Interviewer: The target is a DUF1330 domain-containing protein from Pseudomonadota.

Target sequence: MSKGYWIVRVSVTNPEGYPAYLQAAKPAFEKYGAHFVVRGGQYECMEGTARERNVVVEFADLATANACYQSPEYQAAKAVRQRHAEADFVIIEGA

Starting minibinder: MKKKLKKILRKKVKKEFRKRKKEIAKKFSPKATKWFNTQIEEMLDTDLDEALEKHEGKSEEELLEELEEIAEEHLDEFEEFLRIMERKERRKNQ

In silico complex, binder last:
Amino acid sequence: MSKGYWIVRVSVTNPEGYPAYLQAAKPAFEKYGAHFVVRGGQYECMEGTARERNVVVEFADLATANACYQSPEYQAAKAVRQRHAEADFVIIEGA
Amino acid sequence: MKKKLKKILRKKVKKEFRKRKKEIAKKFSPKATKWFNTQIEEMLDTDLDEALEKHEGKSEEELLEELEEIAEEHLDEFEEFLRIMERKERRKNQ
């Protein structure tokens, strides 16, 4: 069964407040078995444009990735994130 | 009993991060360094409480290893946010 992924590219507009989002999201990540494959690592923009922080999260399957995003726990954390960042947020099935 | 173990683990983890705190103080402003150190203290309290709730069957050594791994990930992330703050400050001053 193919894994599910969050691919999130983030512009951190208020870095001082961003840790509050990460703390708020912990319950959702734990409940749905989120595994961070990429978490704000160094990057090079080889073509096009890039945002400052890049995140890849792996889940057991696409349904789980979607459920985590739609969960009350994550939606509460999303409200915090949106005060401190702008994001392109994609949920996608792996190969 | 948990309070005693928490104090011991806190001291040991803080020792492991002393070098990183010195490096941060050399790279970043005093304000940014203060923010970084505050995040470390708050993160450590939360991580210690969580680890102690799940400590059954784990030795002090196993708890320490787990805490050090978690803390290192947080330190890398906090430094990332310091670099973002620094870039934003440079743009304001240009």

Designer: Every structure and binding outcome here comes from prediction, not measurement.

Interviewer: What does E77I do to the binder?

Designer: Computed binding goes down. E77, on the binder's third helix, forms salt bridges with the target's R39 and R53. Isoleucine still touches R39 and reaches the target's L22, but it cannot pair with either charge. The added nonpolar contact apparently does not make up for that loss. The starting design remains the baseline.

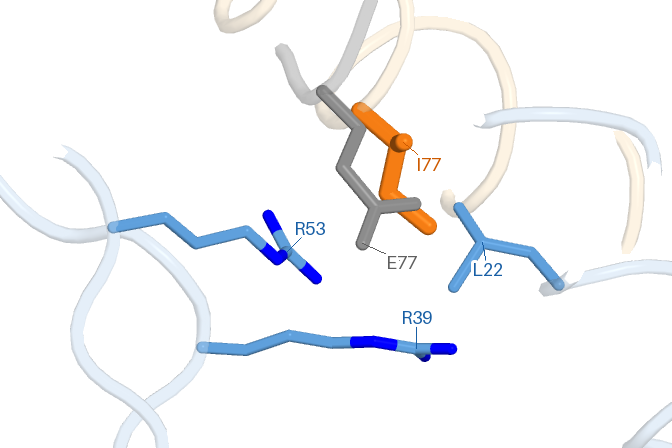
E77I beside target L22, R39 and R53, with the old side chain gray, the new one orange and target residues blue. Throughout, dashed lines are the polar contacts of just the one model drawn; the text goes by what most predictions agree on, which may be fewer bonds.

Interviewer: How about E80W+F81V+I84K?

Designer: Predicted binding is far weaker. All three sit on the third helix. In the baseline, E80 pairs with target R53, F81 lies against target Y18, P19, L22 and R53, and I84 meets target V12, P15 and E52. The mutant cannot be placed reliably on the target, so its new contacts are unknown, and I cannot single out one mutation.

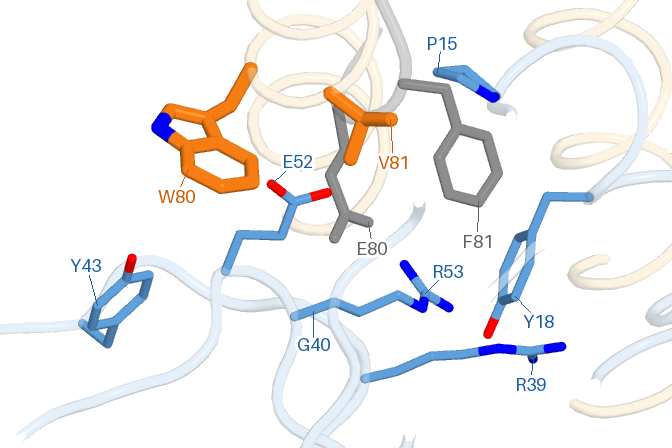
F81V and E80W near target residues including P15, Y18, G40 and R53.

Interviewer: What happens with T46Q+F81Y?

Designer: The modelled interface deteriorates sharply, leaving no trustworthy bound arrangement. T46, on the second helix, originally rests against target Q23. Glutamine lengthens that side chain, while tyrosine adds a hydroxyl to the ring at 81. Burying a hydroxyl on a largely nonpolar patch could be costly, though either mutation might be responsible.

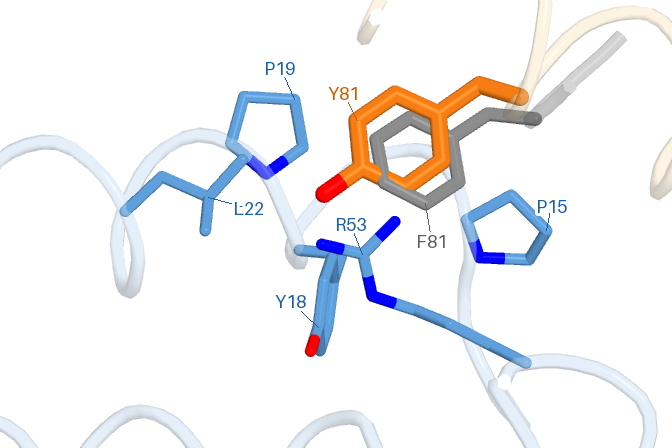
F81Y with target P15, Y18, P19, L22 and R53.

Interviewer: And F81H by itself?

Designer: It is predicted to bind far worse, again without a dependable placement. This time the effect belongs to position 81 alone. Histidine keeps a flat ring but is smaller and more polar than phenylalanine. I infer that the target surface around Y18, P19 and L22 is a poor home for nitrogens that need hydrogen-bond partners.

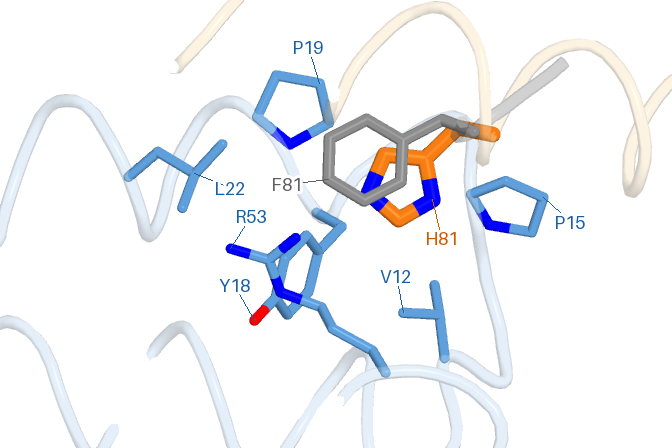
F81H among target V12, P15, Y18, P19, L22 and R53.

Interviewer: What comes of E77F+F81W+I84W?

Designer: Computed binding is about the same, but the binder sits differently. F77 gives up the salt bridges and takes over the patch F81 occupied, touching target V12, P15, Y18, P19, L22 and R53. W81 moves to target V12 and P15, and W84 keeps only target E52. Having another hydrophobic ring cover that patch may explain the even result. These mutations are not kept.

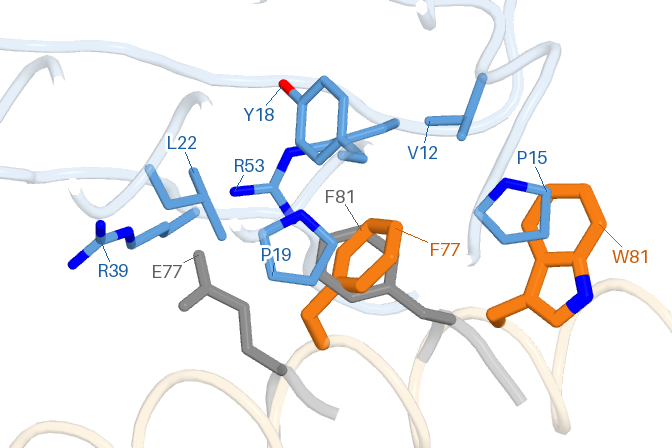
E77F and F81W with target residues including V12, P15, Y18, P19 and L22.

Interviewer: Where does Q39R+F81Y+M85Y land?

Designer: Computed binding drops steeply. In the baseline, Q39 on the second helix only grazes target P19, while M85 on the third lies against target P15 and E16. The mutant's position is too uncertain to read contacts from. Both mutants containing F81Y fare badly, which fits a dislike of polar groups there, but neither isolates it.

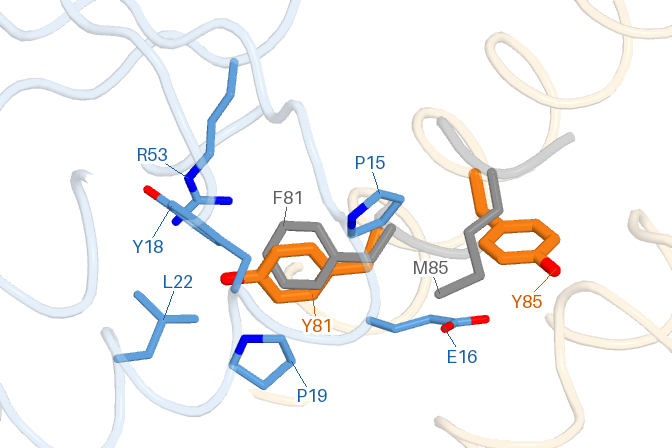
F81Y and M85Y beside target P15, E16, Y18, P19, L22 and R53.

Interviewer: What about E77D?

Designer: Predicted binding is stronger, and this becomes the baseline. Aspartate keeps the salt bridges to target R39 and R53 and adds contact with target L22. Nearby, the binder's E80 gains a hydrogen bond to the backbone of target G41. Isoleucine also reaches L22, so the advantage probably comes from retaining the charge on a shorter side chain that allows a closer fit.

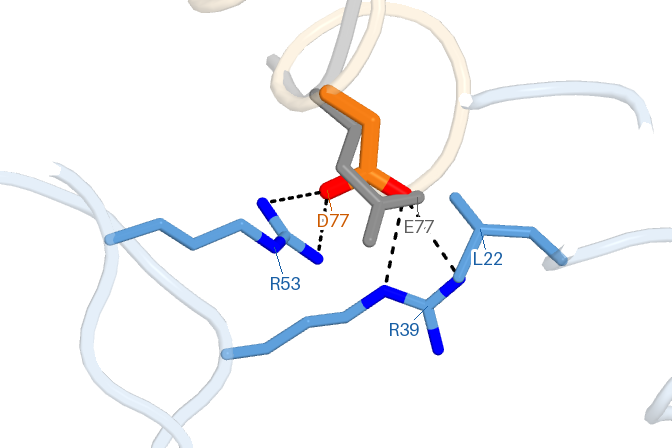
E77D with target L22, R39 and R53.

Interviewer: On that baseline, what does Q39K+K54R+E80W do?

Designer: The modelled interface deteriorates badly. K39 loses glutamine's contact with target P19, while R54 preserves the second helix's salt bridge to target E30. W80 lies against target V12, E52 and R53, giving up the R53 salt bridge and the G41 hydrogen bond. The binder's I84 loses target V12 and E52, and its W35 loses a hydrogen bond to the backbone of target E16. Tryptophan may be crowding out I84, although the other mutations could contribute.

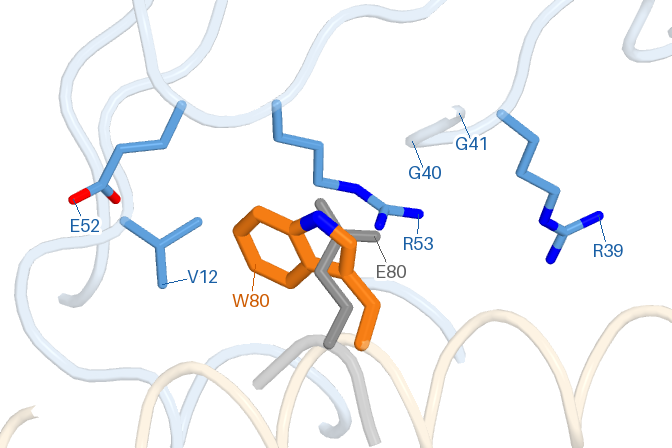
E80W near target V12, R39, G40, G41, E52 and R53.

Interviewer: How does F81L fare?

Designer: Predicted binding is essentially unchanged. Leucine keeps target P15, Y18 and P19, trading L22 and R53 for V12. The binder's E80 settles against target R53, while its W35 and E80 lose their hydrogen bonds to the target backbone. Set beside histidine, this suggests that hydrophobic character matters more at 81 than a ring. The baseline keeps F81.

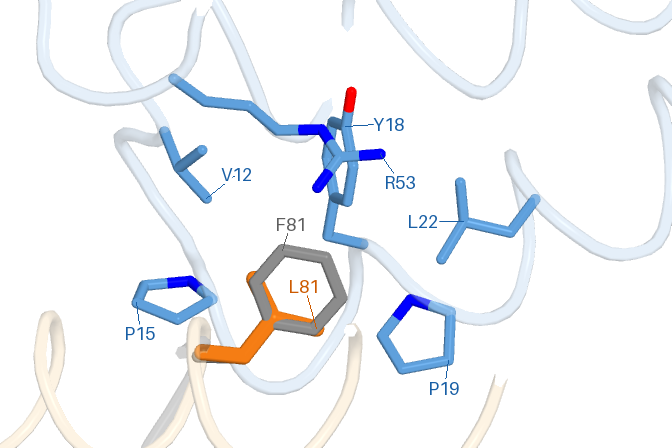
F81L among target V12, P15, Y18, P19, L22 and R53.

Interviewer: And K54Y?

Designer: Computed binding holds level, so the baseline stays. Lysine's salt bridge with target E30 disappears, tyrosine finds no lasting partner, and the binder's Q39 slips off target P19. That salt bridge seems to contribute little here, as is common for charge pairs that water can reach.

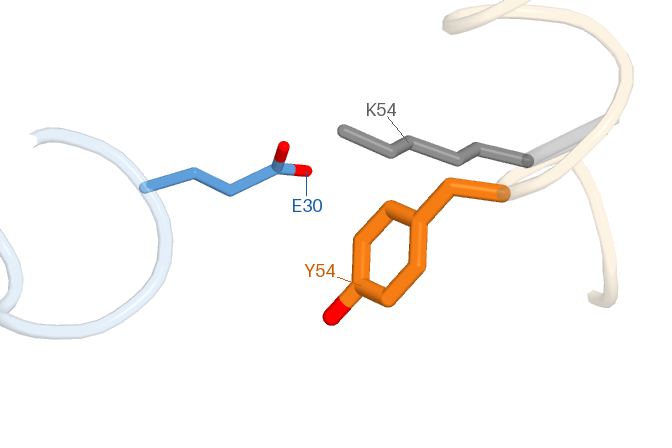
K54Y with target E30.

Interviewer: What is the result of T33V+E50R+F81L?

Designer: The modelled interface improves, and all three mutations join the baseline. On the second helix, E50 sits close to target E30, negative against negative, and arginine turns that repulsion into a salt bridge. Position 33 has no stable target contact before or after, and L81 again covers target V12, P15, Y18 and P19. The binder's H74 gains a hydrogen bond to target K26, and its E80 leans on target R53. Since F81L alone is neutral, the charge reversal is a plausible cause, but it is not separated from T33V.

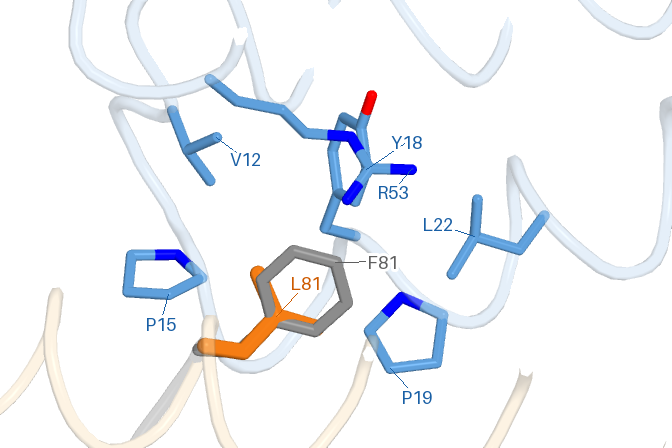
F81L beside target V12, P15, Y18, P19, L22 and R53.

Interviewer: What does I84K change?

Designer: This mutant is predicted to bind much worse. Lysine touches the same target residues as isoleucine, V12, P15 and E52, but forms no salt bridge with E52. Along the helix, the binder's D77 and E80 lose close packing with target R39 and R53, respectively, and its K88 loses a hydrogen bond to the backbone of target V12. A flexible, charged side chain beside valine and proline probably seats the helix less well.

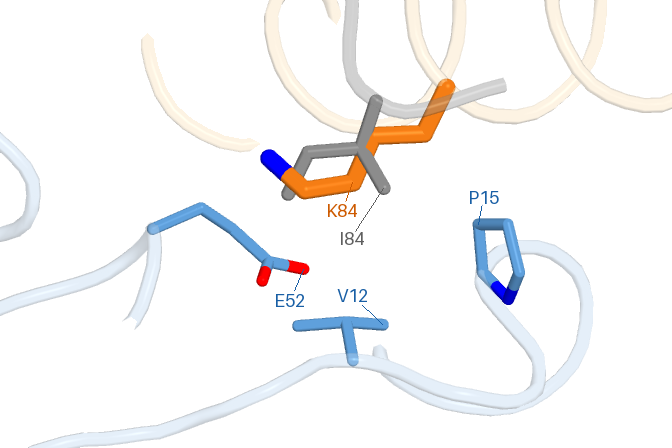
I84K with target V12, P15 and E52.

Interviewer: How about E80W+M85S?

Designer: Computed binding falls a long way. Tryptophan again replaces the salt bridge to target R53 with contacts to V12, E52 and R53. Serine merely brushes target P15, where methionine covers both P15 and E16. The binder's L81 and I84 also lose target V12. Both added bulk at 80 and lost nonpolar surface at 85 could matter, and this pair cannot tell them apart.

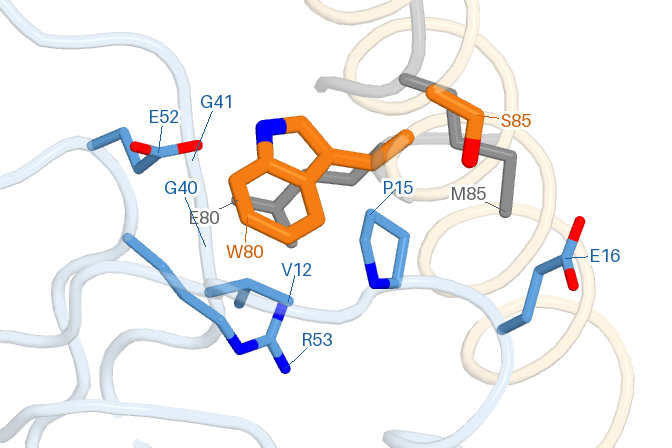
E80W and M85S near target residues including V12, P15, E16, E52 and R53.

Interviewer: What happens with Q39K+I40F?

Designer: Computed binding goes up, and both mutations enter the baseline. Neither new side chain on the second helix holds a contact with the target: position 39 lets go of target P19, and position 40 has no stable partner to begin with. However, the binder's M43 now rests on target P19 and makes a backbone hydrogen bond to target Q23. Its D77 loses packing against target R39, and its L81 against target V12. The helices may settle differently, but the mutated residues' own contacts do not explain the gain.

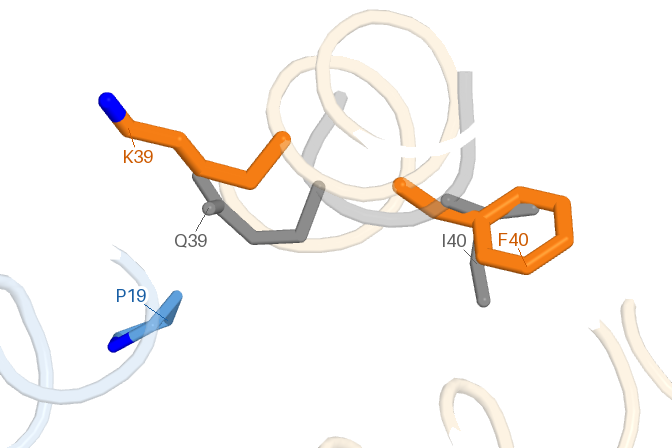
Q39K and I40F with target P19.

Interviewer: And T38K?

Designer: Predicted binding stays about where it is, and the mutation is left out. Neither threonine nor lysine at this second-helix position engages the target consistently, which probably explains why the added charge makes so little difference.

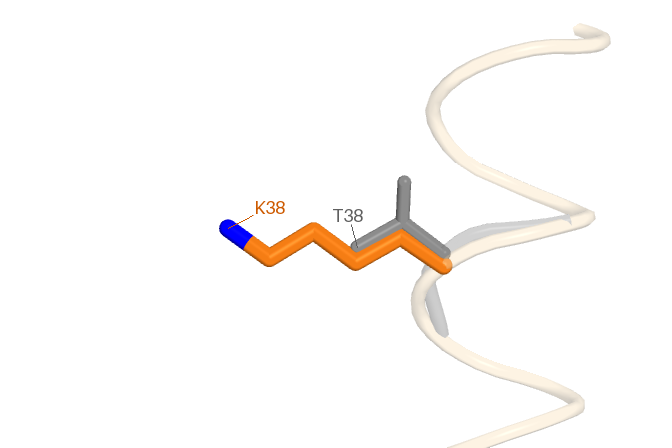
T38K, with no target residue near enough to draw.

Interviewer: What does D47A+K54R+L81H do?

Designer: Predicted binding is much weaker, and no reliable complex emerges. Alanine removes the second-helix carboxylate that hydrogen-bonds to target Q23 and pairs with target K26. Arginine retains the charge with which K54 meets target E30. Histidine replaces the leucine lying on target P15, Y18 and P19. The earlier F81H result makes histidine a suspect, though losing D47 may also hurt.

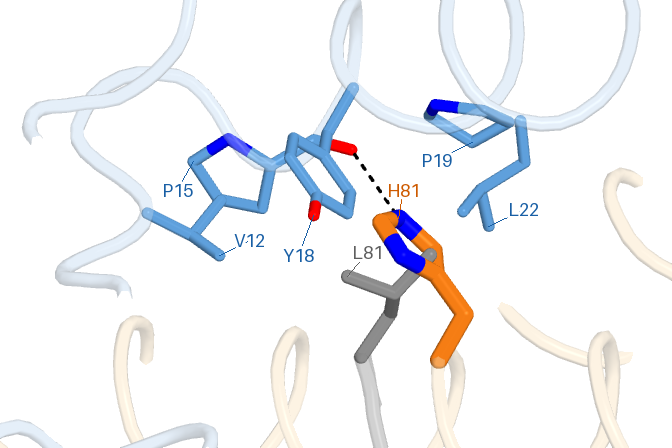
L81H among target V12, P15, Y18, P19 and L22.

Interviewer: Which design is best overall?

Designer: The one carrying T33V+Q39K+I40F+E50R+E77D+F81L. It is predicted to bind far better than the start, with a confidently modelled interface.

Its sequence: MKKKLKKILRKKVKKEFRKRKKEIAKKFSPKAVKWFNTKFEEMLDTDLDRALEKHEGKSEEELLEELEEIAEEHLDDFEELLRIMERKERRKNQ

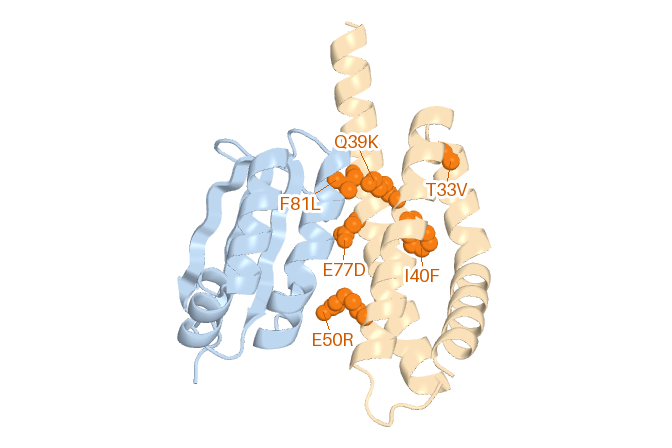
The final complex, with the target pale blue, the binder pale orange and side chains that differ from the start as orange spheres.

Interviewer: So what does this target want from a binder?

Designer: The predictions favor a hydrophobic face on the third helix, with F78, L81, I84 and M85 covering the target's V12, P15, Y18 and P19. Leucine or phenylalanine serves at 81, and isoleucine suits 84. Beside them, acidic binder residues meet the target's arginines: aspartate, preferred to glutamate at 77, pairs with R39 and R53, while E73 pairs with R39 and E80 with R53. The binder's K88 adds a hydrogen bond to the target backbone.

On the second helix, the favored design lays W35 and M43 against target P19 and matches charges, with D47 facing target K26 and R50 facing target E30. The binder's K54 appears dispensable, and position 38 tolerates lysine.

The predictions argue most directly against histidine at 81, lysine at 84 and swapping the acid at 77 for isoleucine. Tryptophan at 80 and tyrosine at 81 also look unfavorable, though that evidence comes only from combined mutations.